The target is protein S100-A1.

Target sequence: VSQLESAMESLIKVFHTYSSKEGDKYKLSKAELKSLLQGELNDFLSASKDPMVVEKIMSDLDENQDGEVDFQEFVVLVAALTVACNEFFIESMKN

Starting nanobody, numbered sequentially: QVQLVESGGGLVQAGGSLRLSCAASGFTSLILYSAWYRQAPGKEREWVAAILWSEKYTKYADSVKGRFTISRDNAKNTVYLQMNSLKPEDTAVYYCYVISLGRYWGQGTQVTVSA

The predicted pose of the binder on its target:
């Protein structure tokens, strides 16, 4: 199992750990998304200092406006965060 | 419709100050990364400053350290570049760059610093 395959498996497992708790087991409610961010992406959540960050995420990701985030939408969020971090920490290093 | 609108450019004397703004509209309310780039006539576009999701994570090009400050206002979806102690060498078109769910460039705003 490659590093990339391992990363993909981890992403799937994290999503389902939080989505399977209540309601639709294949989607994240707002509460489940908040729990996921607190548990897995806490630095992003706390460092933003924006009390509306979870609602902004829901608004931007919830294409069908059903109040939940499916796996595809979650992957879009993870990709955006990864690109932002790569740009800041890796790609734009020459001062 | 996704738009980044830069403002605050203009003509200023050496030693002066300007504050550039980049307001995001028509796209995600979530800005994850913002940067300012600049391009002088006949030169390559160069990175100036960057901010991740908070002021805790800022970086500057050596040529502007101590003179420029990048900041953001999440309630207004606006990124700022405070430019102090301006030099003629700072003359350029300044571009806002934002990463949200996609990558976006502004149209640019001219900054001209006279001797």
């Amino acid at each position: 199992v490659s590093q990339l395959e391992s990363a993909m498996e981890s992403l799937i497992k994290v999503f389902h750990t939080y989505s399977s708790k209540e309601g639709d087991k294949y989607k994240l409610s707002k509460a489940e998304l908040k729990s996921l961010l607190q548990g897995e992406l806490n630095d992003f959540l706390s460092a933003s200092k924006d009390p509306m960050v979870v609602e902004k995420i829901m608004s931007d990701l919830d294409e069908n406006q059903d109040g939940e985030v499916d796996f595809q939408e979650f992957v879009v969020l993870v990709a955006a965060l990864t690109v932002a971090c790569n740009e800041f920490f890796i790609e734009s290093m020459k001062n | 419709q996704v738009q980044l609108v830069e403002s605050g450019g203009g003509l200023v004397q050496a030693g002066g100050s300007l504050r550039l703004s980049c307001a995001a509209s028509g796209f995600t309310s979530l800005i994850l990364y913002s940067a300012w780039y600049r391009q002088a006539p006949g030169k390559e576009r160069e990175w100036v400053a960057a901010i991740l999701w908070s002021e805790k994570y800022t970086k500057y090009a050596d040529s502007v350290k101590g003179r420029f400050t990048i900041s953001r206002d999440n309630a207004k979806n606006t990124v700022y570049l405070q430019m102090n102690s301006l030099k003629p060498e700072d003359t350029a078109v300044y571009y806002c760059y934002v990463i949200s769910l996609g990558r976006y460039w502004g149209q640019g705003t001219q900054v001209t610093v006279s001797a």

All structures are computed, and each change in binding is a model's judgment of the predicted interface, not a measurement.

## Candidate 1

The nanobody receives L30→E + L32→G + K59→R + I99→F. On the target, L30 touches I57 and D60; L32 touches F44, A80 and L81; K59 touches F88 and M93; and I99 touches V83, A84 and E87.

The set is expected to hurt badly. No reliable complex emerges, possibly because glutamate and glycine remove hydrophobic anchors from CDR1. The starting design remains the reference.

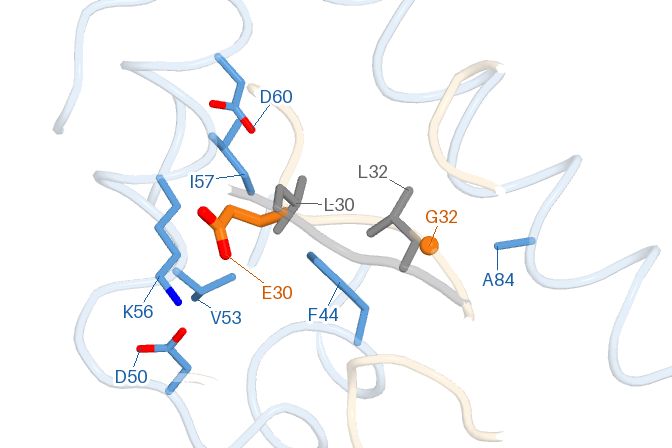
L30→E and L32→G, overlaid on the earlier pose near target F44, I57 and D60, with old side chains gray, new ones orange and target residues blue. Each close-up shows one of several predicted models, with close polar atoms joined by dashes; the discussion ignores those that don't recur across predictions.

## Candidate 2

In S54→N + I99→E, the serine only grazes target A47, while the isoleucine lies against V83, A84 and E87.

The prediction is strongly deleterious. N54 hydrogen-bonds to the backbone of target F44, but E99 brings a negative charge beside E87. Repulsion and lost hydrophobic packing are the likely costs.

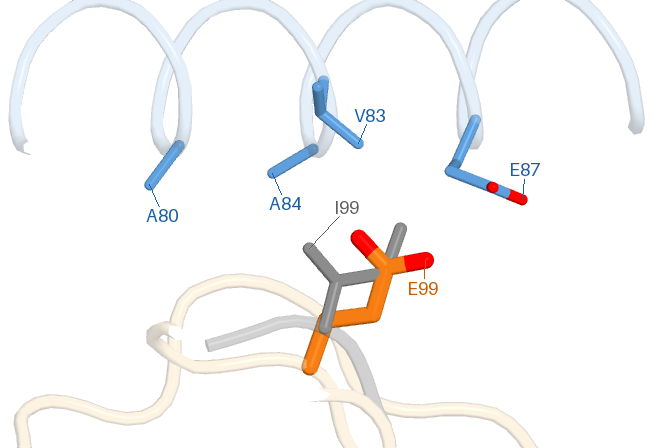
I99→E beside target V83, A84 and E87.

## Candidate 3

L30→A + Y33→R + L101→I alters residues resting on target I57 (L30), on A84, E87 and F88 (Y33), and on D60 and L61 (L101).

This combination is predicted to be highly deleterious. With no dependable pose, we can only suspect that alanine is too small or that arginine suits the A84/F88 surface poorly.

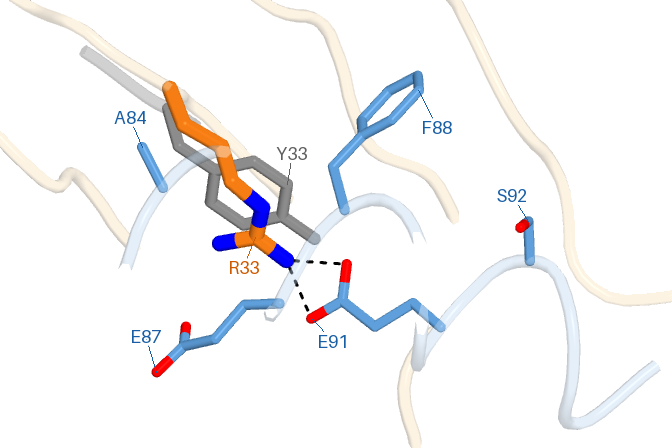
Y33→R near target A84, E87 and F88.

## Candidate 4

Next comes T28→Y + A50→V. T28 hardly reaches target D60, and A50 sits against F88.

The pair is predicted to be neutral and is not kept. Y28 lies against target S59 and D60, and V50 still meets F88. Losses elsewhere, including a hydrogen bond from binder S29 to D60, may cancel any gain.

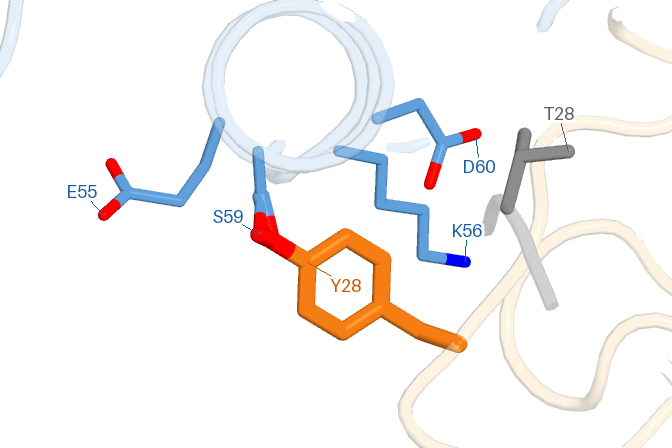
T28→Y near target S59 and D60, with the old binder overlaid on the new pose.

## Candidate 5

Y33→F + L52→F + T58→P involves three neighbors of target F88. Y33 also meets A84 and E87, L52 also meets A84 and F89, and T58 merely brushes the ring.

A large loss of binding is predicted, and the model cannot place the nanobody with confidence. The larger residue at 52 may crowd the site, or proline may distort the backbone.

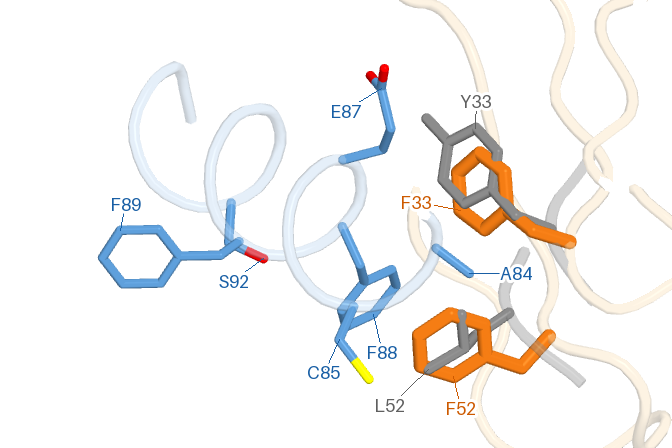
L52→F and Y33→F near target A84, F88 and F89.

## Candidate 6

S54→F + K59→W + S100→M enlarges two serines, which skim target A47 and A80 respectively, and the lysine on F88 and M93.

These substitutions are expected to hurt severely. No trustworthy pose shows why, though the added bulk may not fit.

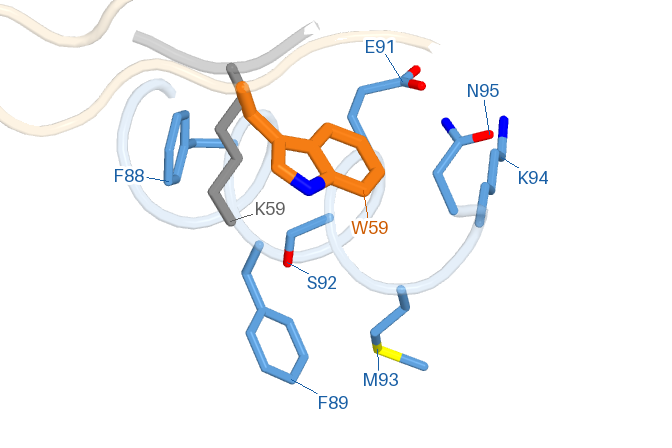
K59→W near target F88 and M93.

## Candidate 7

Consider L32→F + Y33→R + Y97→I + I99→L. L32 contacts target F44, A80 and L81. Y33 and I99 share A84 and E87, and Y97 just reaches E87.

The set is predicted to be very deleterious, again without a credible complex. Y33→R recurs from candidate 3, which makes it a suspect without isolating it.

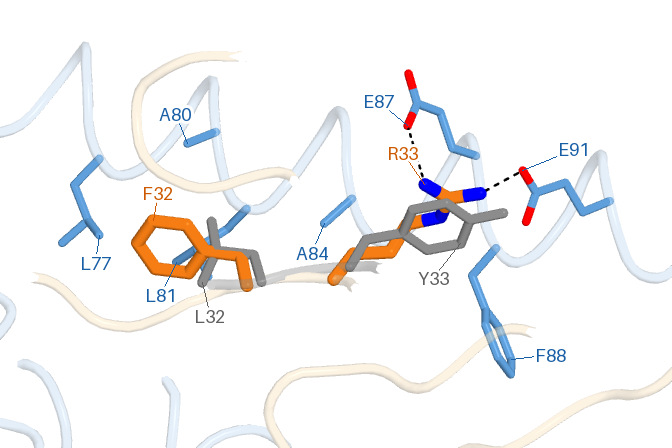
L32→F and Y33→R near target L81, A84 and F88.

## Candidate 8

In L30→I + L101→Y, both leucines border target D60. L30 bonds to it through the backbone and touches I57, while L101 touches D60 and L61.

The pair is expected to help and becomes the reference. I30 keeps its predecessor's contacts and adds target K56. Y101 hydrogen-bonds to D60 and extends to V76 and A80, although binder S29 loses its bonds to D60. Tyrosine plausibly suits this boundary, offering a ring to the nonpolar residues and a hydroxyl to the acid.

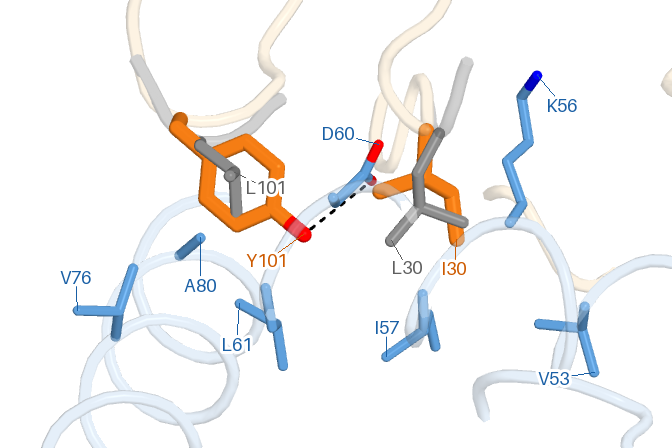
L101→Y and L30→I around target I57, D60, L61 and V76.

## Candidate 9

Y57→L + R103→N replaces a tyrosine that hydrogen-bonds to target D43 and leans on F44 and F88, plus an arginine that skims V83 and E87.

The predicted effect is deleterious. L57 retains only F88, N103 barely meets V83, and the binder's K56 loses its salt bridge to D43. Weaker contact around D43 or the loss of positive charge near E87 could be responsible.

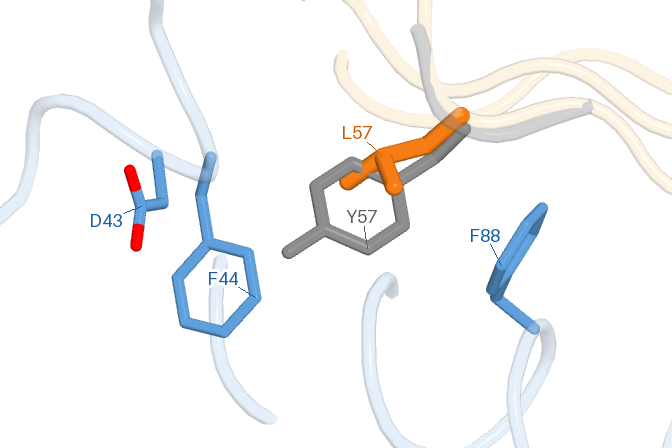
Y57→L near target D43, F44 and F88.

## Candidate 10

Y57→A + I99→V shrinks the same tyrosine, along with the isoleucine on target V83, A84 and E87.

Together they are expected to hurt considerably. A57 scarcely reaches F88, V99 loses V83, and binder W53 parts from target D50 and K56. The smaller side chains probably leave the interface underfilled.

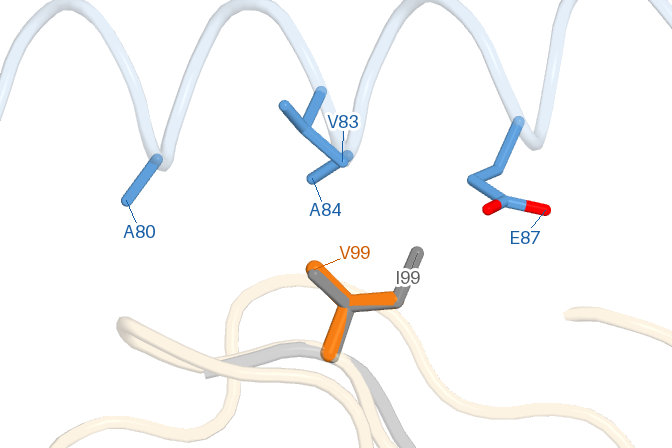
I99→V beside target V83, A84 and E87.

## Candidate 11

The substitutions are S29→L + S54→Y + I99→F. In this reference, S29 grazes target K56 and D60, S54 nestles against D43 through S46 with hydrogen bonds, and I99 covers V83, A84 and E87.

The result is predicted to be sharply deleterious. L29 adds little, Y54 touches only A47, and F99 trades E87 for A80. Binder I30 also loses its backbone bond to D60, suggesting that the larger residues displace the loops.

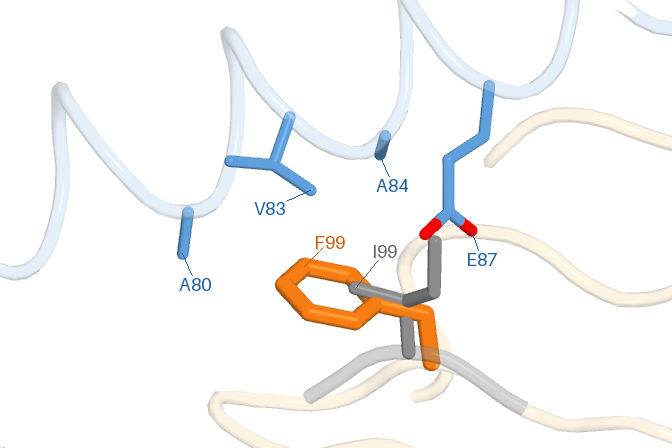
I99→F near target A80, V83, A84 and E87.

## Candidate 12

L32→F + Y33→L + S54→N + Y57→D spans CDR1 and CDR2. L32 touches target A80 and L81, and Y33 touches A84, E87 and F88. S54 lies along D43 through S46, while Y57 meets D43, F44 and F88.

The set is predicted to be beneficial, and all four pass into the new reference. F32 additionally reaches target L45 and L77, plausibly filling that hydrophobic hollow better. L33 holds A84 and F88, N54 bonds to the D43 backbone, and binder Y97 gains a hydrogen bond to E87.

D57 keeps only F88, so the D43 contacts lost in candidate 9 appear dispensable here. L32→F and S54→N both appeared in poorer candidates: a set's outcome does not judge each member.

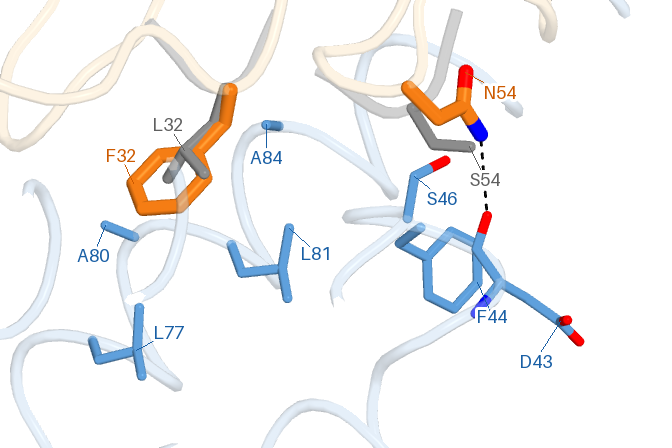
L32→F and S54→N near target D43, F44, L77 and L81.

## Candidate 13

With S29→Y + D57→G + K59→Y, the binder changes a serine that hydrogen-bonds to target D60 and two residues resting on F88.

This is expected to hurt greatly, and no convincing pose results. The same was true of both earlier sets that replaced K59, though none isolates it.

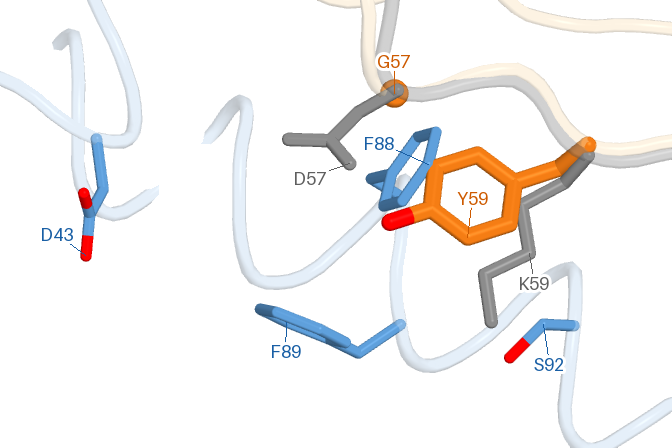
K59→Y and D57→G, overlaid on the earlier pose near target F88 and F89.

## Candidate 14

Now take S29→D + I30→L + I99→V + S100→P. S29 bonds to target D60, I30 touches K56 and I57, I99 spans V83, A84 and E87, and S100 brushes A80.

The model predicts a strongly deleterious effect. L30 and P100 keep the old contacts, but D29 puts like charge beside D60, V99 holds only A84, and binder Y101 loses its bond to D60. Repulsion and thinner packing probably both contribute.

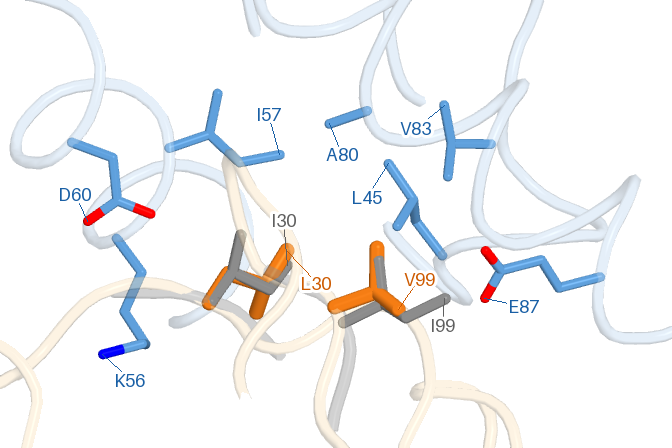
I30→L and I99→V near target I57, D60, V83 and E87.

## Candidate 15

In L52→F + S100→K + Y101→F, L52 rests on target F88 and S100 grazes A80. Y101 bonds to D60 while covering L61, V76 and A80.

The trio is expected to hurt substantially, even though F52 spreads to F44, A84, C85 and F89, and K100 forms a salt bridge with D60. F101 keeps its packing but cannot make the hydrogen bond. Binder F32 and L33 lose L45 and A84 respectively, so the new contacts may come at the expense of CDR1's fit.

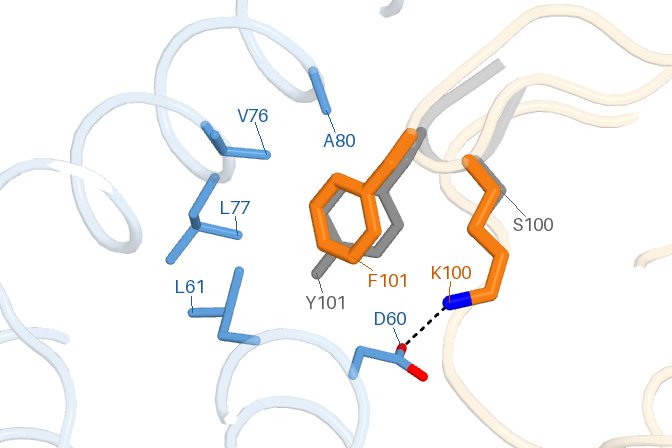
Y101→F and S100→K near target D60, L61 and A80.

## Candidate 16

W53→V + T58→I + R103→K replaces a tryptophan that touches target L45, M52, V53 and K56 and bonds to D50. T58 skims F88, and R103 forms a salt bridge with E87.

The substitutions are expected to help, and this becomes the reference. The binder's V53 touches only L45, I58 still skims F88, and K103 preserves the bridge. Binder I30 now reaches target V53, while N54 gains L45 and a backbone bond to S46. Removing the large ring may let these neighbors settle closer.

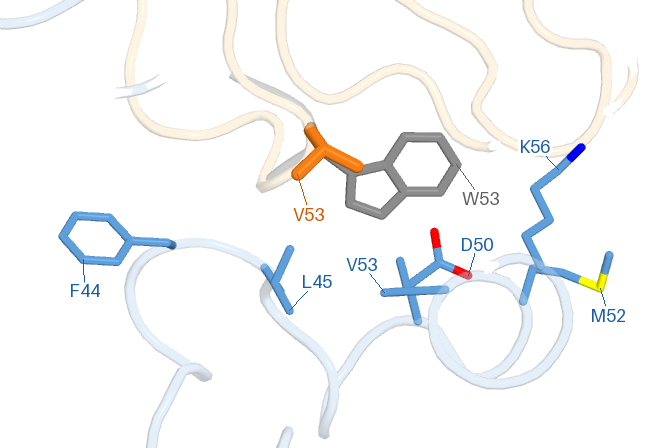
W53→V near target L45, D50, M52 and V53.

## Candidate 17

L33→S + D57→Y + K103→R alters the leucine on target A84 and F88, the aspartate on F88 and F89, and the lysine paired with E87.

The change is predicted to be deleterious. Y57 regains D43 and F44, and R103 maintains the salt bridge, but S33 no longer reaches F88. Losing that hydrophobic contact is a plausible cause.

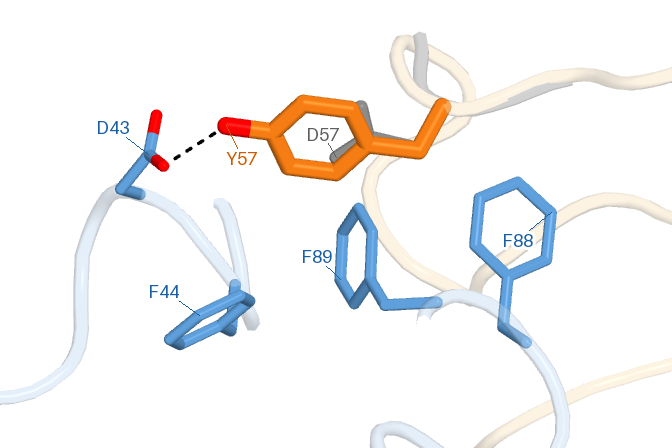
D57→Y near target D43, F44, F88 and F89.

## Candidate 18

In L33→I + I58→G + I99→L, L33 contacts target A84 and F88, I58 grazes F88, and I99 contacts V83, A84 and E87.

Binding is predicted to suffer heavily. I33 keeps both partners, G58 has no stable contact, and L99 loses E87. Altered branching or a more flexible CDR2 may matter, but the contacts do not fully explain so large a drop.

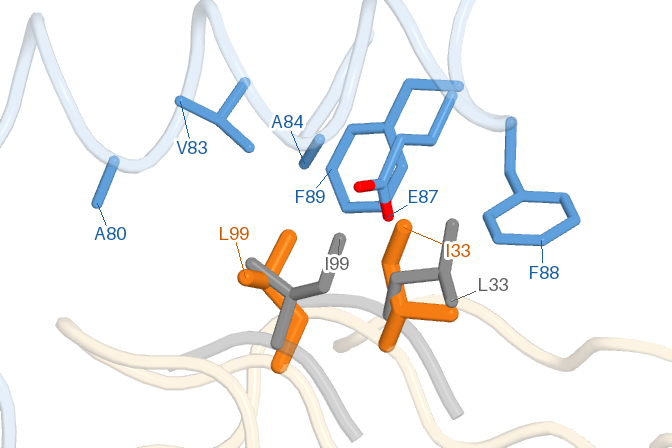
I99→L and L33→I near target V83, A84, E87 and F88.

## What the target wants

Candidate 16 is the best design, combining the substitutions of candidates 8, 12 and 16, and is predicted to bind far better than the start.

Final sequence: QVQLVESGGGLVQAGGSLRLSCAASGFTSIIFLSAWYRQAPGKEREWVAAILVNEKDIKYADSVKGRFTISRDNAKNTVYLQMNSLKPEDTAVYYCYVISYGKYWGQGTQVTVSA

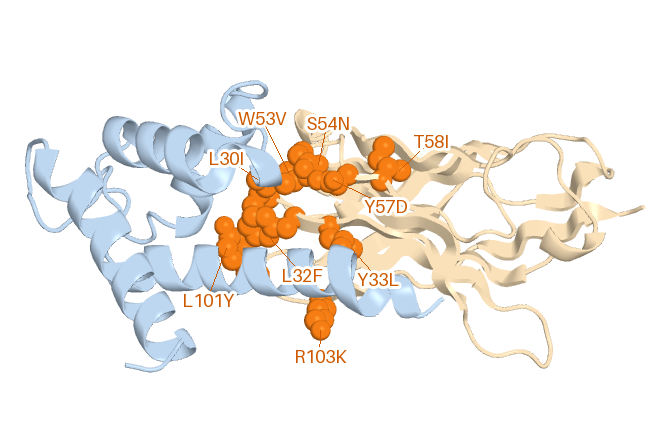
The final complex, with the target pale blue, the binder pale orange and side chains that differ from the start as orange spheres.

The predictions favor a well-fitted hydrophobic center, although no substitution was tested alone. Binder I30 meets target V53 and I57, and aromatic F32 lies among L45, L77, A80 and L81. Leucines at 33 and 52 flank target F88, and a compact valine at 53 meets L45. Isoleucine appears preferred at 99, over V83, A84 and E87, since every set replacing it fares far worse.

Around this center, the model favors polar partners: Y101 for target D60, Y97 and a positive residue at 103 for E87, and a small hydrogen-bonding residue at 54 for the D43 backbone.

The predictions argue against acidic side chains beside D60 or E87, small or charged residues at 30, 32 and 33, and aromatic rings at 52 and 54. They also caution against replacing K59 or S100, or adding contacts that disturb the existing fit.